# Reading a minibinder interface on a Chitinophaga DUF4253 protein

A tryptophan lies on a strand in the binding site of the target, a DUF4253 domain-containing protein from Chitinophaga, amid other aromatic rings and several acidic side chains. Its partner here is a helical minibinder of 65 residues. All structures and binding outcomes below come from computation, not measurement.

Target sequence: MSRILLSLSLATVLCSCGVSGKQKFPSSAKDYALADAMHYDHTVIDALREIVPGNINRLKPTSDEAIDNTKLGDALQFEYEINAENAEYYEQLRSSLKKQGYLLFKSEENFGTTPDKFAVLKSKDQFDIVKFRATTGANYNISNDSIMLKLHEWYGEQPFDITGADADWVEVHLLKITHPTAQSFAKEVSAFCPDLIEQGAETEENLAAEMMQTRRLFLWWD

Starting binder sequence: MEEKFKEKVKKAKPSEKHSIGVEMLENGFTVAEAKKIFREERPDLPLLYKDSYFIIRAVKKLKEK

Structure prediction before any mutation:
Amino acid sequence: MSRILLSLSLATVLCSCGVSGKQKFPSSAKDYALADAMHYDHTVIDALREIVPGNINRLKPTSDEAIDNTKLGDALQFEYEINAENAEYYEQLRSSLKKQGYLLFKSEENFGTTPDKFAVLKSKDQFDIVKFRATTGANYNISNDSIMLKLHEWYGEQPFDITGADADWVEVHLLKITHPTAQSFAKEVSAFCPDLIEQGAETEENLAAEMMQTRRLFLWWD
Amino acid sequence: MEEKFKEKVKKAKPSEKHSIGVEMLENGFTVAEAKKIFREERPDLPLLYKDSYFIIRAVKKLKEK
């Protein structure tokens, strides 16, 4: 009848000796109450507290009259600074959350004046990130729907992970970019997002080379 | 002026890349000129196109006053 009891006790005892655990920071009752209010699993809080020291807050879908994103529900948001020493831990966290049905992404770029912000959204559809942030190219009359459609089209040719979005930018990690395809992809991308050339890479050849080097694509409309 | 920034770039830590880029633009360099100096003095630490976004946006915020 109690054949499992000893195994559970042993695991608990092994973790009780003040040895640094998997969580660098404690999960609080306040954190768990926030998760409960949002219908998020407590394991999401525990995963975040492996590396996140500061406050975890509730983030609403970005408000826009043309975009119906309220069904996505709220996200968790926190300040964090990625650097060379912690980038691996951040990517491990992102992968772990994805397996649990949660998307970790950069939600705000603060240009070094304050810490950047990152968010966790309960969703298995990464394109919900762009809808949640209501991203547009307003200065180019490019709607959220147009961005969503274009990203879906590109995904079929150039699979990617969406790693960040805000009001006027989207960042992706390119999973299968190759030298033969990079030049034509750079041409397609620069036609949709002119600032990449005009304010950034200067030529489609440079953009293609940078995508190959970094395996990243950062879209913005300024 | 250009020699001052070449020396700054030569000695730059990775964490200083954006602040040096912002300072260059504030002092009248174009993004293309800043990218060239970084490419020539520090090929291990180039200004990529996303760095251009950061630098341009940071300078614009400083000028809004």

Each trial makes one substitution in the template, the best binder so far, and is judged against it.

## The binder's fourth helix and the target's acidic rim

Problem: Binder R57, in helix 4, forms a salt bridge with target D168. Is the R57P variant predicted to bind worse than the template?

Solution: Yes, far worse. The model finds no reliable placement for the binder. Proline removes the charge and lacks the backbone NH that a helix uses, so it probably disturbs the binding helix too.

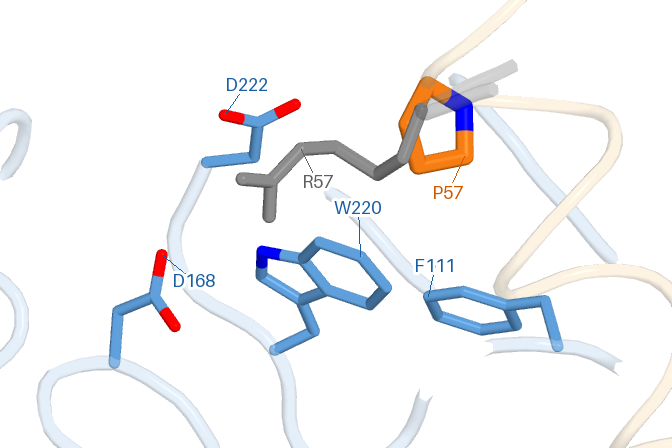
R57P is shown near target F111, D168, W220 and D222, with the old side chain gray, the new one orange and target residues blue. These views use one predicted model apiece and draw its polar contacts as dashes; the discussion ignores those that don't recur across predictions.

Problem: Binder Y49 nestles among target L196, G200, A201, L207, E210, F218 and W220. Its hydroxyl hydrogen-bonds to the F218 backbone, and its own backbone to E210. What happens to affinity with Y49K?

Solution: Predicted affinity falls sharply, and the binding arrangement becomes uncertain. A flexible, charged lysine is presumably a poor occupant of this largely nonpolar pocket.

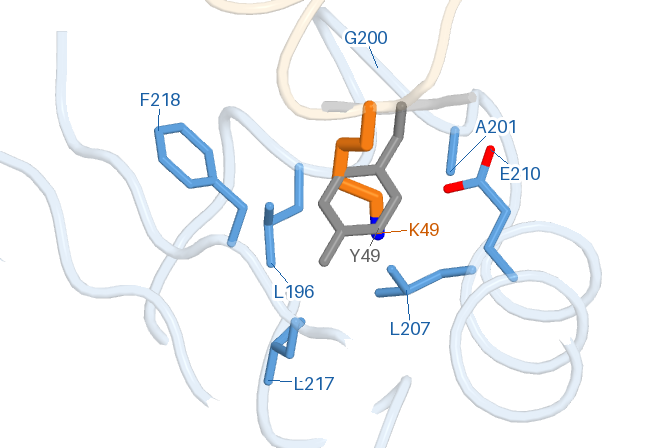
Y49K is shown with target L196, L207, E210 and F218.

Problem: Binder A58, also in helix 4, has no lasting contact with the target. What does A58Q do to affinity?

Solution: It raises predicted affinity greatly, and this variant becomes the template. Q58 makes no consistent contact either, although the backbone of binder A32 gains a hydrogen bond to target E202. The benefit may be indirect; contacts at position 58 do not explain it.

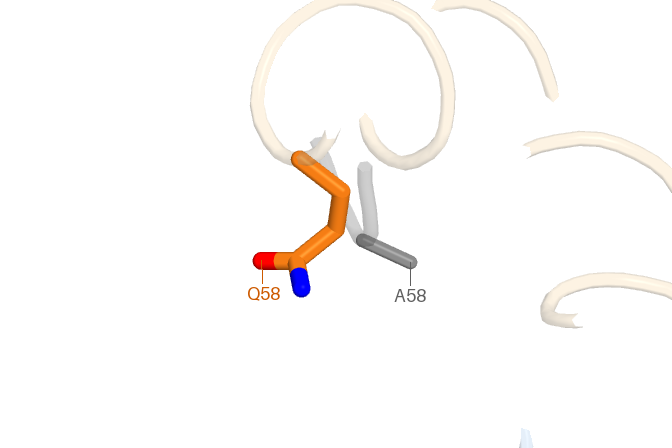
A58Q is shown with no target residue near enough to draw.

Problem: Binder K60, further along the helix, now only grazes target D222. Does K60Y make a better, worse or equivalent binder?

Solution: A far worse binder in the prediction, with no dependable bound arrangement. Even a loosely engaged positive charge may matter beside this acidic loop residue.

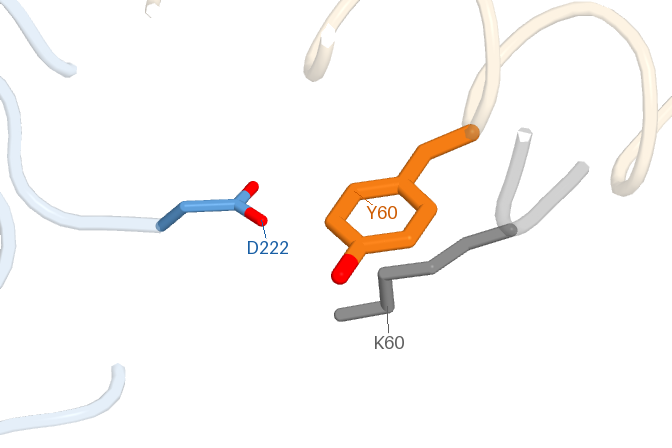
K60Y is shown beside target D222.

Problem: Binder K60 thus stays, just within reach of target D222. Is K60R likely to hurt the interaction?

Solution: No, it is predicted to help, and R60 joins the template. It forms a salt bridge with D222, while binder S52 gains contact with target W220. Arginine's longer reach and broad charged tip probably engage the carboxylate more easily.

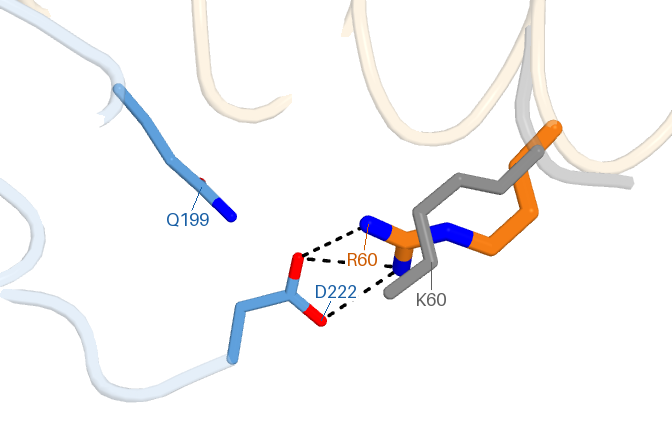
K60R is shown with target Q199 and D222.

Problem: Binder R57 now pairs with both target D168 and D222, and rests against the latter. Is the R57E variant predicted to bind worse than the template?

Solution: Yes, much worse, and no trustworthy complex emerges. Glutamate likely turns attraction to the two aspartates into repulsion. Like proline, it removes a positive charge from an acidic patch.

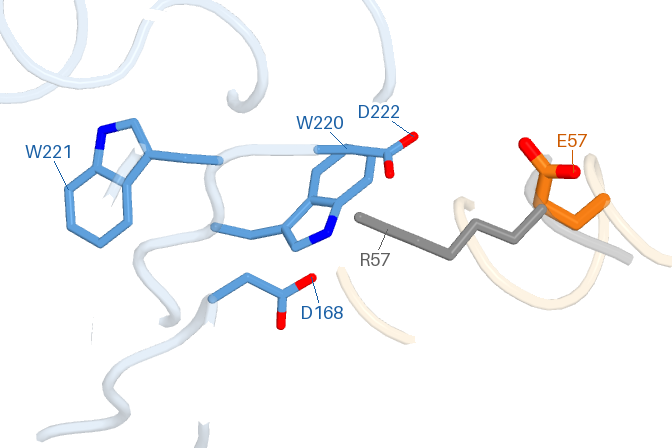
R57E is shown with target D168, W220, W221 and D222.

## The target's strands and the adjoining pocket

Problem: Binder K50, in helix 4, forms salt bridges with target E109 and E171 and lies against F111 and F218, close to the target's positive K106. What happens to affinity with K50W?

Solution: Computed affinity falls. W50 touches target T214, R216 and F218, but both salt bridges disappear, as do the links from binder A32 and S52 to target E202 and W220. Added bulk apparently cannot repay the lost charge pairing.

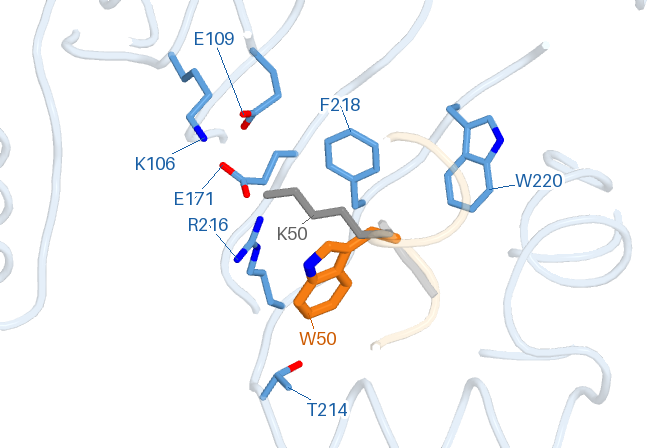
K50W is shown with target K106, E109, E171, T214, R216 and F218.

Problem: Binder Y49 still fills the pocket that includes target L196, and bonds to the target F218 backbone. What does Y49H do to affinity?

Solution: It lowers predicted affinity steeply. Histidine keeps both hydrogen bonds and adds one to target E210, yet no longer reaches L196. Binder A32, S52 and R57 also lose contacts. The smaller, more polar ring probably fills the pocket poorly.

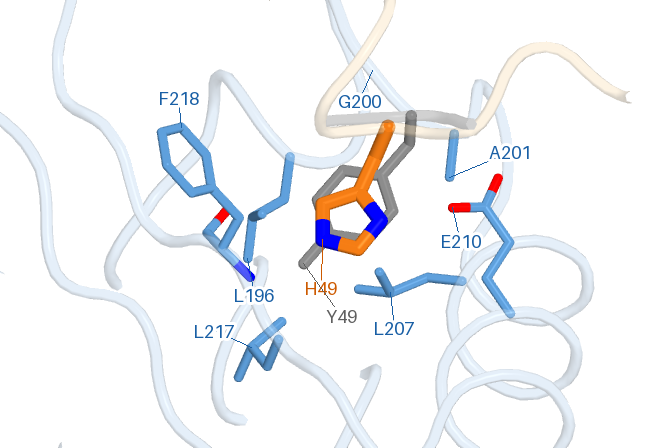
Y49H is shown with target L196, L207, E210 and F218.

## The target's loops around F111 and D222

Problem: Binder F54, in helix 4, leans on target F111 and T113. Does F54I make a better, worse or equivalent binder?

Solution: A much worse binder, as modelled. I54 only brushes F111. Binder R57 and Q58 pick up contacts with that residue, but binder H18 loses its hold on it, and binder A32 loses its hydrogen bond. A short, branched side chain seems unable to replace the broad ring.

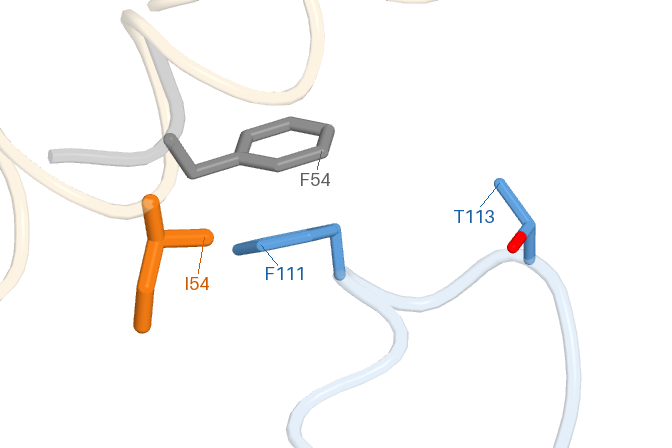
F54I is shown with target F111 and T113.

Problem: The template keeps F54 against target F111 and T113. Is F54R likely to hurt the interaction?

Solution: Yes, it is expected to hurt badly. R54 touches F111 and forms a salt bridge with target E109, but binder K50 loses its own bridge to E109. The T113 contact goes, along with hydrogen bonds from binder A32 and S52. The new charge pair may merely replace an existing one.

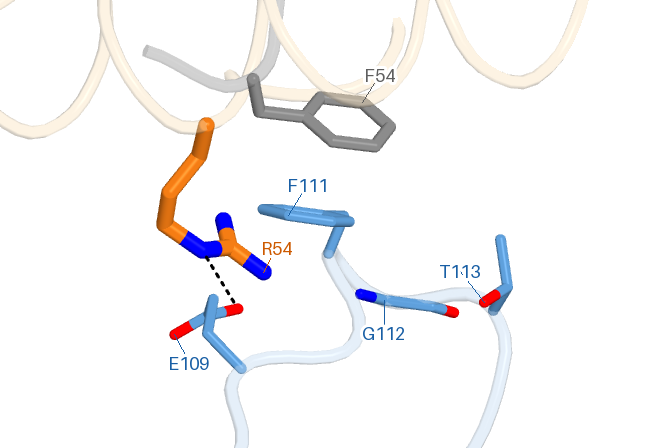
F54R is shown with target E109, F111, G112 and T113.

Problem: Binder H18, in helix 2, rests on target F111 and hydrogen-bonds to its backbone. Is the H18N variant predicted to bind worse than the template?

Solution: No, it ranks better and becomes the template. N18 keeps the hydrogen bond without the packing. A compact amide may fit more comfortably beside the loop, though the contacts alone do not account for the gain.

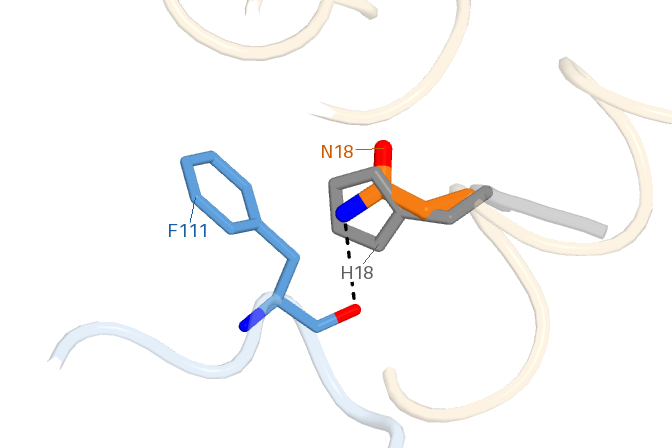
H18N is shown beside target F111.

Problem: Binder R60 holds a salt bridge with target D222. What happens to affinity with R60Y?

Solution: Predicted affinity falls. Y60 finds no stable partner, and binder A32 loses its bond to target E202. Both tyrosine trials here suggest that D222 favors a positive neighbor.

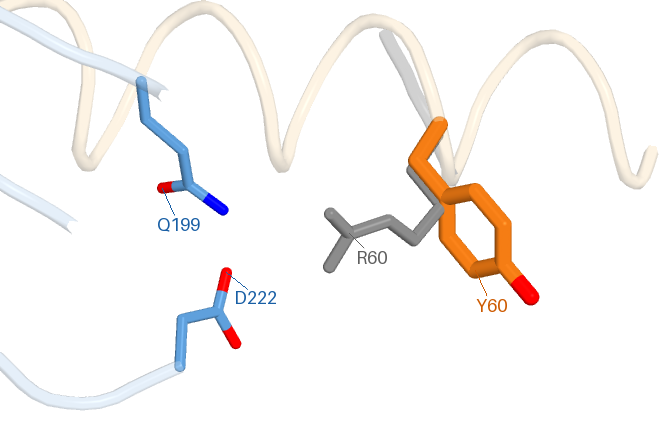
R60Y is shown with target Q199 and D222.

Problem: With N18 in the template, binder F54 still contacts target F111 and T113. What does F54R do to affinity in this setting?

Solution: It again lowers modelled affinity greatly. R54 pairs with target E109 but leaves F111 and T113 and approaches the target's positive K106. Among other shifts, binder N18 and A32 lose their hydrogen bonds. Every replacement tried here points to a preference for phenylalanine's flat, nonpolar surface.

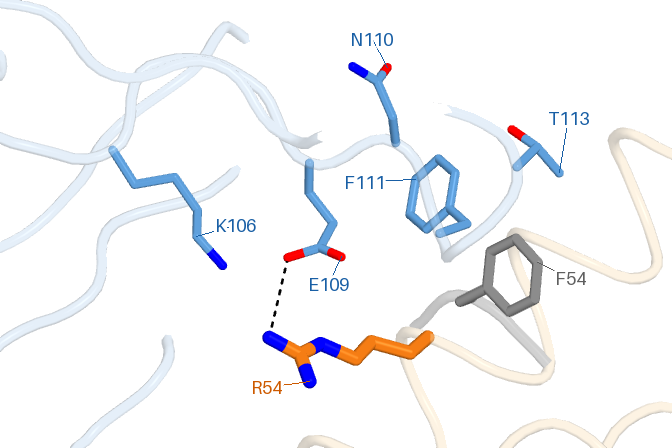
F54R is shown with target K106, E109, F111 and T113.

## The aromatic surface around target W220

Problem: Binder Y53, in helix 4, sits against target F111, D168, W169, F218 and W220, and hydrogen-bonds to D168. Does Y53W make a better, worse or equivalent binder?

Solution: A far worse binder, by prediction. W53 keeps the aromatic neighbors but loses D168, and binder K50 slips off target F111. The tyrosine hydroxyl probably matters, and the larger ring may crowd nearby side chains.

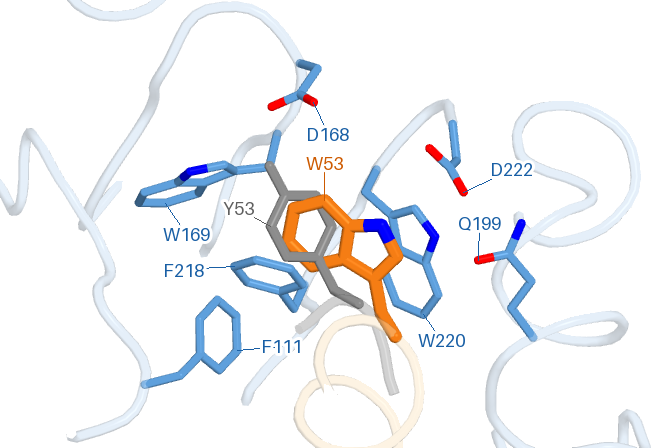
Y53W is shown with target F111, D168, W169, F218 and W220.

Problem: Binder Y49 has its ring in the pocket beside target W220 and its hydroxyl bonded to the target F218 backbone. Is Y49F likely to hurt the interaction?

Solution: Yes, the predicted loss is large. F49 still touches target L196, G200, F218 and W220, but loses the F218 hydrogen bond and the close fit against A201, L207 and E210. Binder A32 also loses its bond. Together with the lysine and histidine variants, this suggests that the pocket needs both a full-sized ring and a hydrogen-bonding tip.

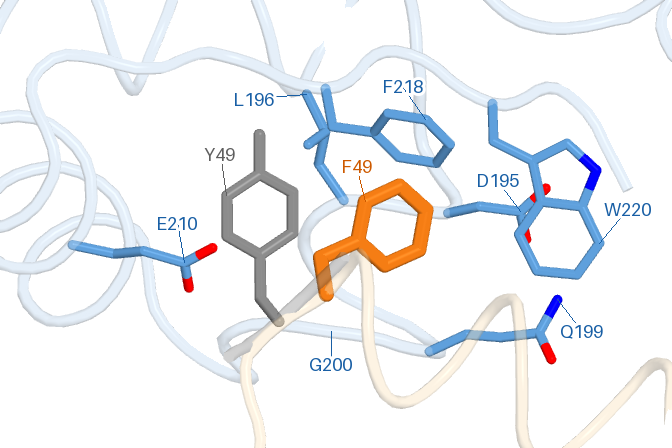
Y49F is shown with target L196, G200, E210, F218 and W220.

## The interface as a whole

The best design overall carries H18N, A58Q and K60R. It ranks far above the start in predicted binding, and its interface is modelled with confidence.

Final binder sequence: MEEKFKEKVKKAKPSEKNSIGVEMLENGFTVAEAKKIFREERPDLPLLYKDSYFIIRQVRKLKEK

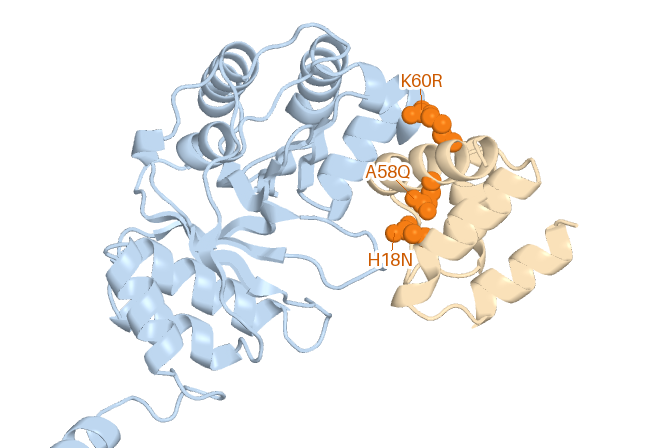
The final complex is shown with the target pale blue, the binder pale orange and side chains that differ from the start as orange spheres.

The predictions favor an interface carried by the binder's fourth helix, with three aromatic residues at its center. Binder Y49 fills the pocket and bonds to the target F218 backbone, binder Y53 joins the aromatic cluster and bonds to target D168, and binder F54 covers target F111 and T113.

Around this center, they favor positive side chains: lysine at binder position 50 for target E109 and E171, and arginine at 57 and 60 for target D168 and D222. Binder K35 also pairs with target E210, though no trial tests it. Asparagine at binder position 18 and glutamine at 58 are preferred, for less evident reasons.

The predictions argue against proline within the binding helix, negative charge facing the aspartates, and trading salt bridges for aromatic bulk. Even conservative-looking substitutions of the central rings are expected to weaken binding severely.